# Mutating an antibody against a Pseudomonas ABM domain protein

The surface covered by this antibody Fv lay on an ABM domain-containing protein from an unclassified Pseudomonas. It combined the target's largely nonpolar chain ends, a loop with exposed backbone, and the start of a helix bearing acidic side chains.

Target sequence: MFIAATNTVTIHAAPGQVEAVGLMLREMIGSLRDSSGCLSYSAVQSHCNSNLWIVTGHWLTPSDMENHFHNPAQEKYAALLNCESVRSIEFNCQLLA

Starting Fv: VH: QVQLVQSGAEVKKPGASVKVSCKASGYTFTEYLISWVRQAPGQGLEWMGVIINAKNKKYAQKLQGRVTMTTDTSTSTAYMELRSLRSDDTAVYYCARNDEQFAQVWGQGTTVTVSS VL: DIQMTQSPSSLSASVGDRVTITCRASEDISGYLSWYQQKPGKAPKLLIYAASTLQTGVPSRFSGSGSGTDFTLTISSLQPEDFATYYCQQYYDDYTFGQGTKLEIK

All structures and binding effects described here were computed, not measured. HC and LC mark the antibody's heavy and light chains, each numbered sequentially.

## LC Y32F

LC Tyr32, in CDR-L1, lay against target Ala4, Pro62, Leu95 and Ala97 and hydrogen-bonded to the backbone of Ala4, Leu96 and Ala97. Carrying Y32F, the antibody was predicted to bind more strongly, and it became the best design so far.

Phenylalanine gave up the hydrogen bonds but kept the packing and extended it to target Leu96. Burying the hydroxyl may have cost more than its bonds repaid.

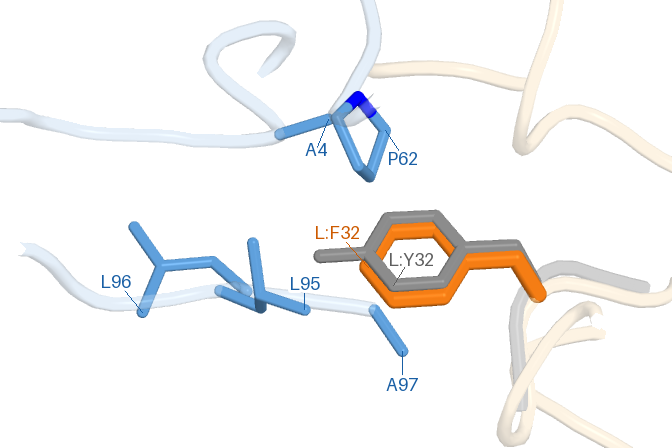
LC Y32F beside target Ala4, Pro62 and Leu95 to Ala97, with the old side chain gray, the new one orange and target residues blue. Throughout, dashed lines are the polar contacts of just the one model drawn; the text goes by what most predictions agree on, which may be fewer bonds.

## HC N56Q

HC Asn56, in CDR-H2, hydrogen-bonded to the backbone of target Ser35, Gly37 and Cys38. With N56Q, the modelled antibody appeared to bind more tightly, and the mutation was kept.

Glutamine retained the bonds to Gly37 and Cys38, while HC Ile52 lost its packing. LC Asp94 no longer sat near target Asp64, which may have eased repulsion, but the contacts gave no clear explanation.

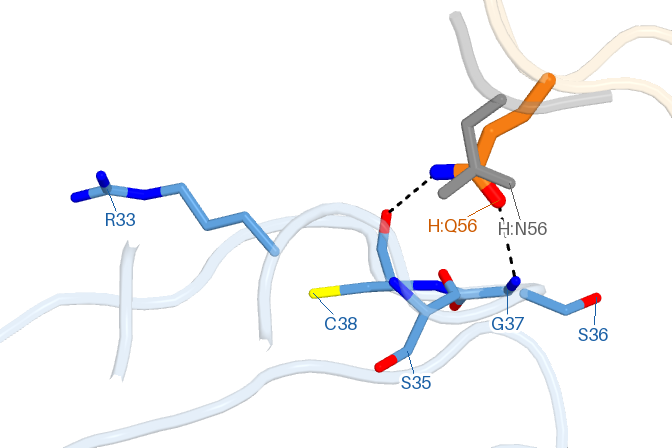
HC N56Q beside target Arg33 and Ser35 to Cys38.

## HC E31Q with LC F32Y, A50I and Y91I

HC Glu31 grazed target Met1, LC Phe32 occupied its nonpolar patch, and LC Ala50 and Tyr91 rested on target Ala97. Together, the four mutations gave a large predicted affinity loss and were dropped.

HC Gln31 stayed peripheral, LC Tyr32 regained backbone bonds, LC Ile50 met target Leu96, and LC Ile91 met target Phe2. Undoing Y32F probably contributed, but the other mutations' shares could not be separated.

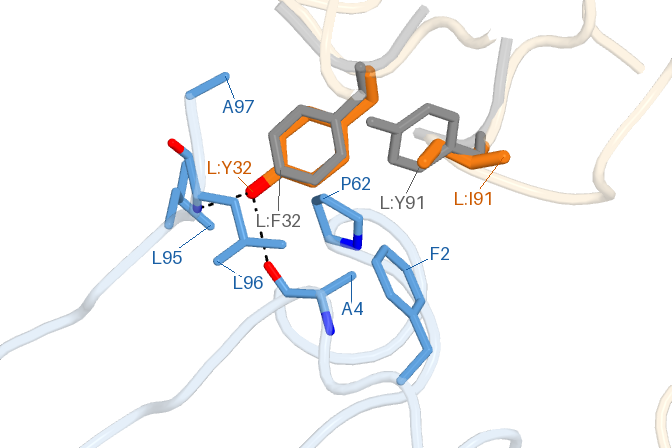
LC F32Y and Y91I with target Phe2, Ala4, Pro62 and Leu95 to Ala97.

## HC E31D

HC Glu31, in CDR-H1, had only marginal contact with target Met1. If E31D was introduced, binding was expected to stay about the same, so the best design so far stood.

Aspartate merely brushed target Phe2. Shortening an acidic side chain at the rim presumably changed little.

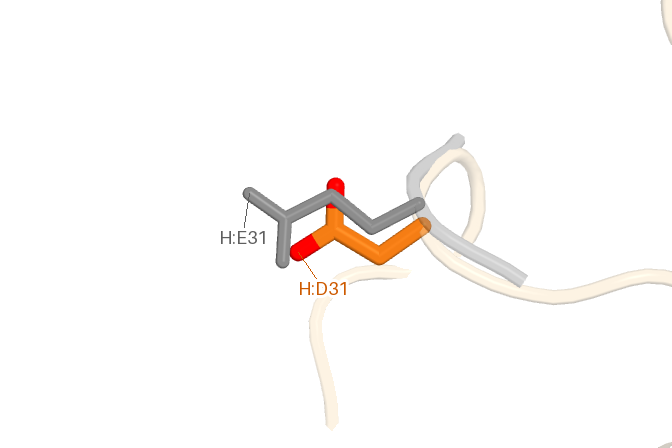
HC E31D, with no target residue near enough to draw.

## LC D94G

LC Asp94, in CDR-L3, scarcely reached target Thr61. Carrying D94G, the antibody was predicted to be a weaker binder, and aspartate stayed.

Glycine was similarly remote, and HC Gln56 even gained backbone bonds, so the contacts did not explain the loss. Glycine may have made the loop too flexible.

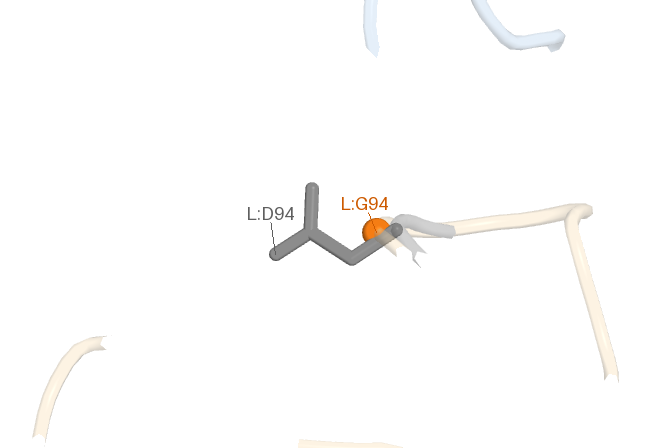
LC D94G, with no target residue within drawing range.

## HC K58Q

HC Lys58, in CDR-H2, formed a salt bridge with target Asp64. With K58Q, the modelled antibody appeared to bind less tightly, and the mutant was set aside.

Glutamine hydrogen-bonded to target Ser36 and Asp64. These bonds from a neutral amide apparently could not replace the attraction between opposite charges.

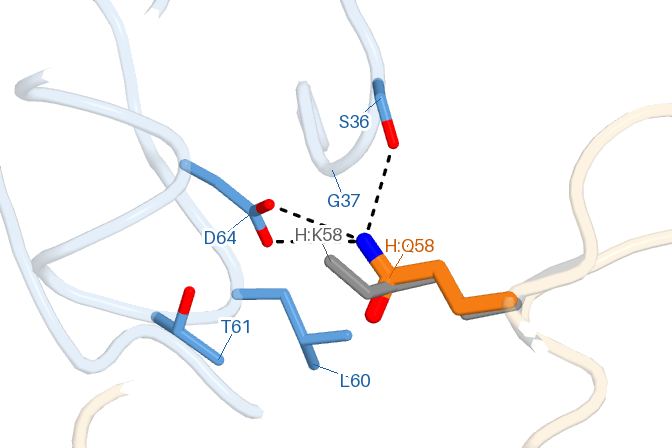
HC K58Q among target Ser36, Gly37, Leu60, Thr61 and Asp64.

## HC E31D, N98L and Q101T with LC Y95F

HC Glu31 skimmed target Met1. In CDR-H3, HC Asn98 hardly reached target Phe2 and HC Gln101 lay against target Ala4, while LC Tyr95 grazed target Leu60 and Thr61. This mutant showed a predicted affinity gain, and all four mutations were carried forward.

HC Leu98 and LC Phe95 both pressed against target Phe2, and Phe95 also engaged Leu60 and Thr61. HC Asp31 remained marginal, and HC Thr101 made no lasting contact. Better burial of Phe2 was a plausible cause, though no single mutation could be credited.

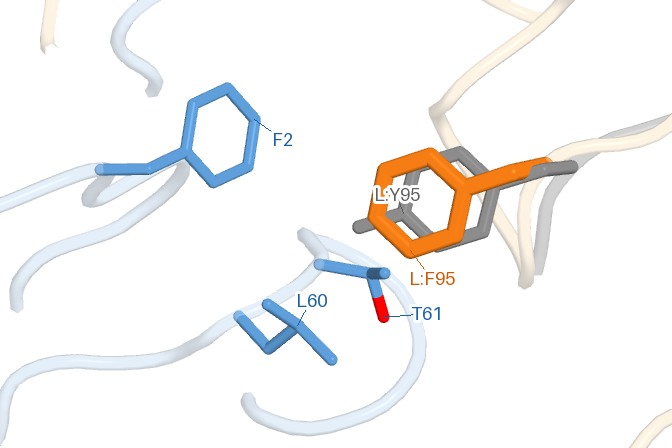
LC Y95F with target Phe2, Leu60 and Thr61.

## LC F95L

LC Phe95, in CDR-L3, now touched target Phe2, Leu60 and Thr61. If F95L was introduced, binding was expected to weaken, so phenylalanine remained.

Leucine held none of those contacts steadily. Although hydrophobic, it probably lacked the ring's reach.

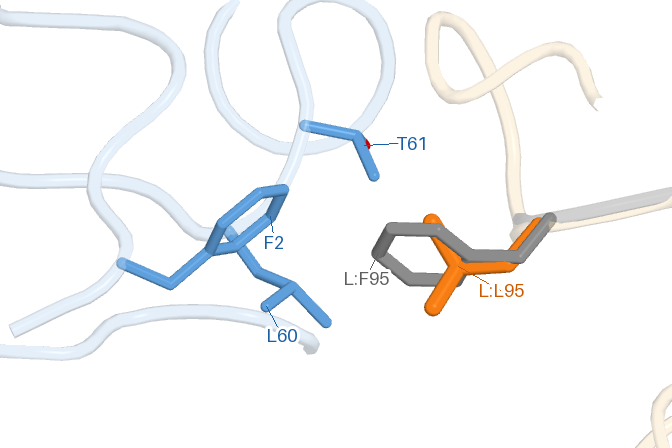
LC F95L with target Phe2, Leu60 and Thr61.

## HC I52N and L98N with LC Y91D and D94N

HC Ile52 rested on target Gly37 and Leu39, HC Leu98 on Phe2, and LC Tyr91 on Phe2 and Ala97, while LC Asp94 brushed Thr61. Carrying these four mutations, the antibody was predicted to bind far more weakly than the best design so far, and the mutant was discarded.

The antibody could not be placed reliably on the target, so its new contacts were unknown. Replacing three packing side chains with small polar or charged ones likely removed much of its hydrophobic grip.

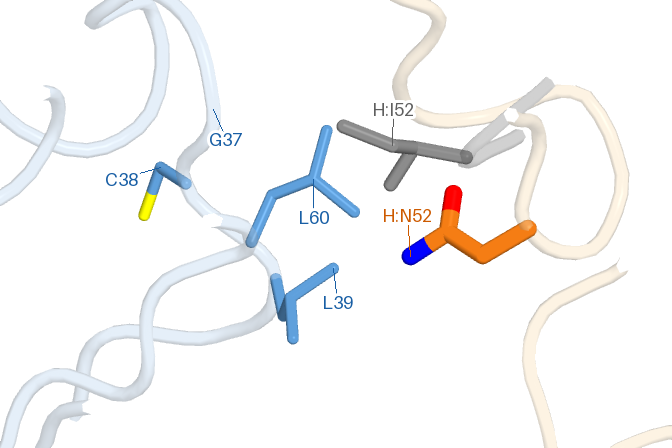
HC I52N near target Gly37, Cys38, Leu39 and Leu60.

## LC F32I

LC Phe32 spanned target Ala4, Pro62, Leu95, Leu96 and Ala97. With F32I, the modelled antibody appeared to bind far less tightly, and the ring was retained.

Isoleucine reached only Pro62 and Ala97. A branched side chain apparently could not cover this patch as a broad, flat ring did.

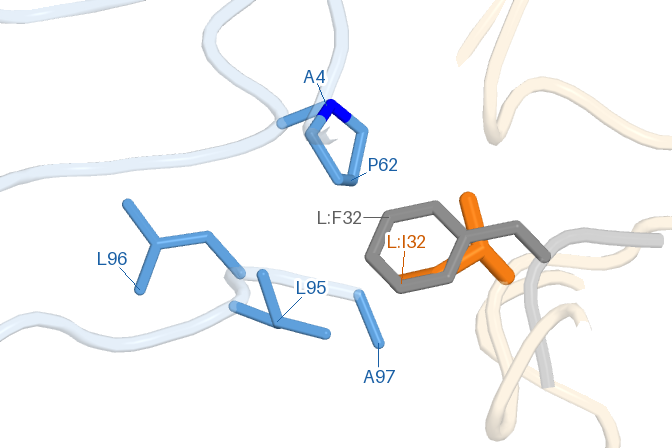
LC F32I beside target Ala4, Pro62 and Leu95 to Ala97.

## HC Y32F, L33P and L98F with LC Y91A

In CDR-H1, HC Tyr32 grazed target Met1 and HC Leu33 lay against it. HC Leu98 and LC Tyr91 shared target Phe2, with Tyr91 also touching Ala97. The combination gave a predicted affinity loss and was not kept.

HC Phe32 stayed marginal, HC Pro33 and LC Ala91 hardly reached the target, and HC Phe98 met target Leu60 instead. Reduced packing around the target's N-terminus was a likely collective cause.

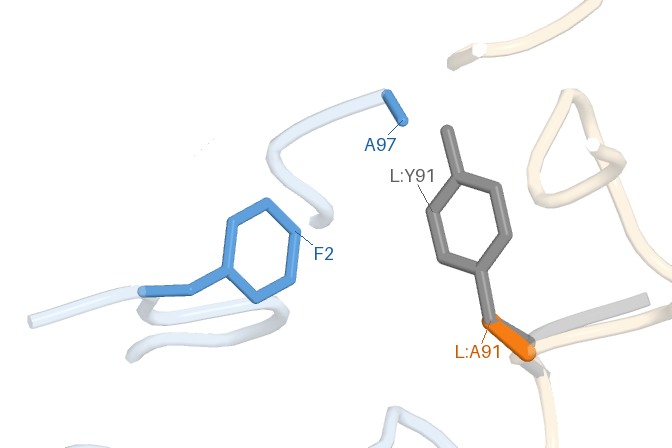
LC Y91A with target Phe2 and Ala97.

## LC A50P

LC Ala50, in CDR-L2, sat against target Ala97. If A50P was introduced, binding was expected to change little, and alanine stayed.

Proline kept that contact. LC Tyr49 gained packing against target Phe2 while LC Tyr91 lost Ala97, changes that may have offset each other.

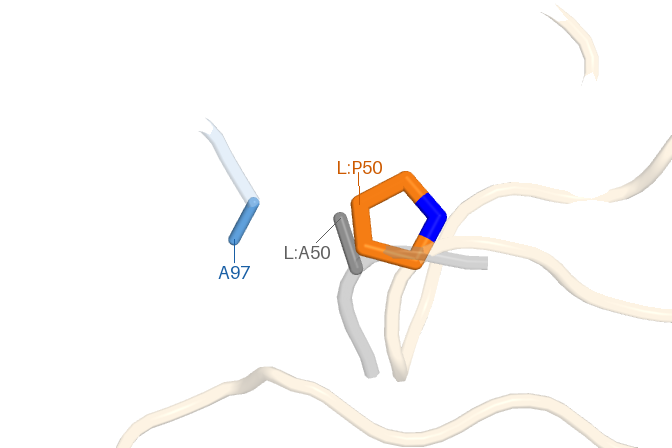
LC A50P beside target Ala97.

## HC L98F

HC Leu98 nestled against target Phe2. Carrying L98F alone, the antibody was predicted to be a weaker binder, so leucine was retained.

Phenylalanine still touched Phe2, but HC Leu33 lost target Met1, and HC Lys58 lost packing against target Leu60 and Asp64. The bulkier ring may have disturbed the surrounding fit.

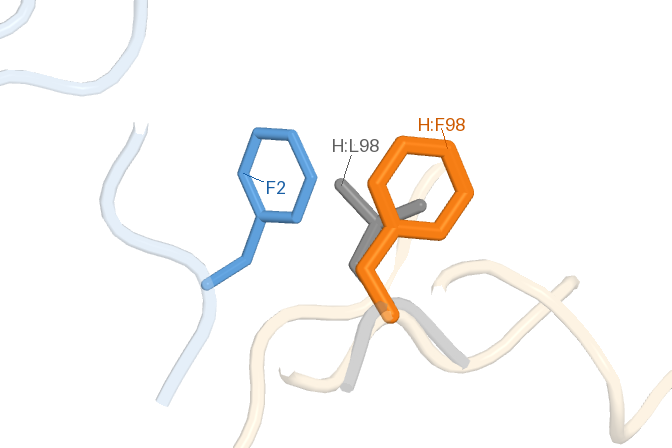
HC L98F beside target Phe2.

## LC Y92F

LC Tyr92, in CDR-L3, lay against target Pro62 and Glu66, hydrogen-bonded to Glu66, and made a backbone-to-backbone bond with Ser63. With Y92F, the modelled antibody appeared to bind less tightly, and tyrosine stayed.

Phenylalanine held Pro62 and Ser63 but lost Glu66. Unlike the hydroxyl at LC position 32, this one had a carboxylate side chain as its partner and seemed to earn its place.

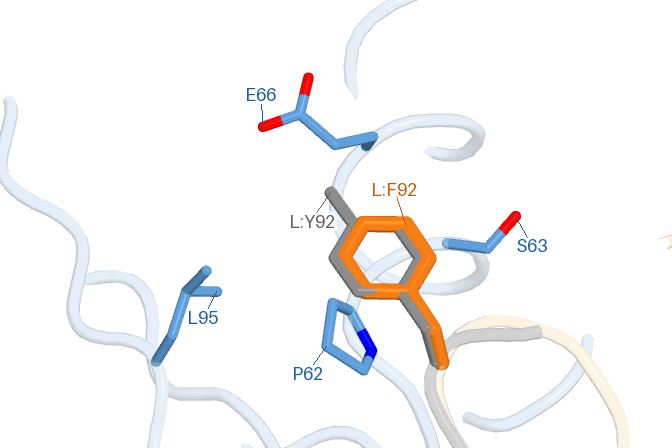
LC Y92F with target Pro62, Ser63, Glu66 and Leu95.

## LC A50K

LC Ala50 touched Ala97, the target's C-terminal residue. The A50K mutant showed a predicted affinity loss and was dropped.

Lysine still touched Ala97, so the contacts offered no explanation. A long, charged side chain may have been harder to accommodate than compact alanine or proline.

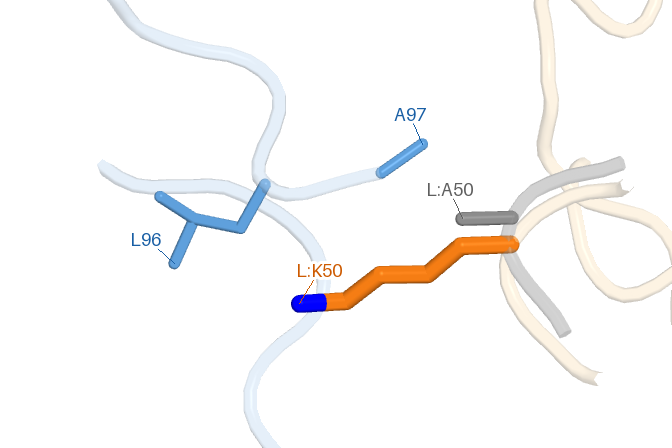
LC A50K beside target Leu96 and Ala97.

## The resulting design

The best design overall carried HC E31D, N56Q, N98L and Q101T with LC Y32F and Y95F. It was predicted to bind far better than the starting Fv, and its interface was modelled with confidence.

Final Fv: VH: QVQLVQSGAEVKKPGASVKVSCKASGYTFTDYLISWVRQAPGQGLEWMGVIINAKQKKYAQKLQGRVTMTTDTSTSTAYMELRSLRSDDTAVYYCARLDETFAQVWGQGTTVTVSS VL: DIQMTQSPSSLSASVGDRVTITCRASEDISGFLSWYQQKPGKAPKLLIYAASTLQTGVPSRFSGSGSGTDFTLTISSLQPEDFATYYCQQYYDDFTFGQGTKLEIK

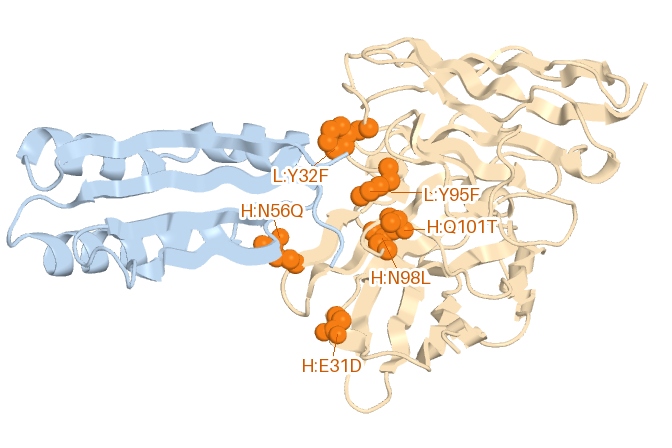
The final complex, with the target pale blue, the antibody pale orange and side chains that differ from the start as orange spheres.

## What the predictions favored

The predictions favored well-fitted nonpolar side chains over the target's chain ends. LC position 32 did best with phenylalanine, spanning target Ala4, Pro62 and the C-terminus. Target Phe2 was surrounded by HC Leu98 and Phe102 and LC Tyr91 and Phe95. Size mattered in both directions, with phenylalanine preferred to leucine at LC 95 and the reverse at HC 98.

Around that core, they favored specific polar partners: HC Gln56 for the target's loop backbone, positively charged HC Lys58 for target Asp64, and the LC Tyr92 hydroxyl for target Glu66. HC 31 accepted either acidic residue, and LC 50 accepted alanine or proline.

The changes to avoid were removing the rings at LC 32 or 95, neutralizing HC Lys58, deleting the LC Tyr92 hydroxyl, placing glycine at LC 94 or lysine at LC 50, and making several packing residues polar at once.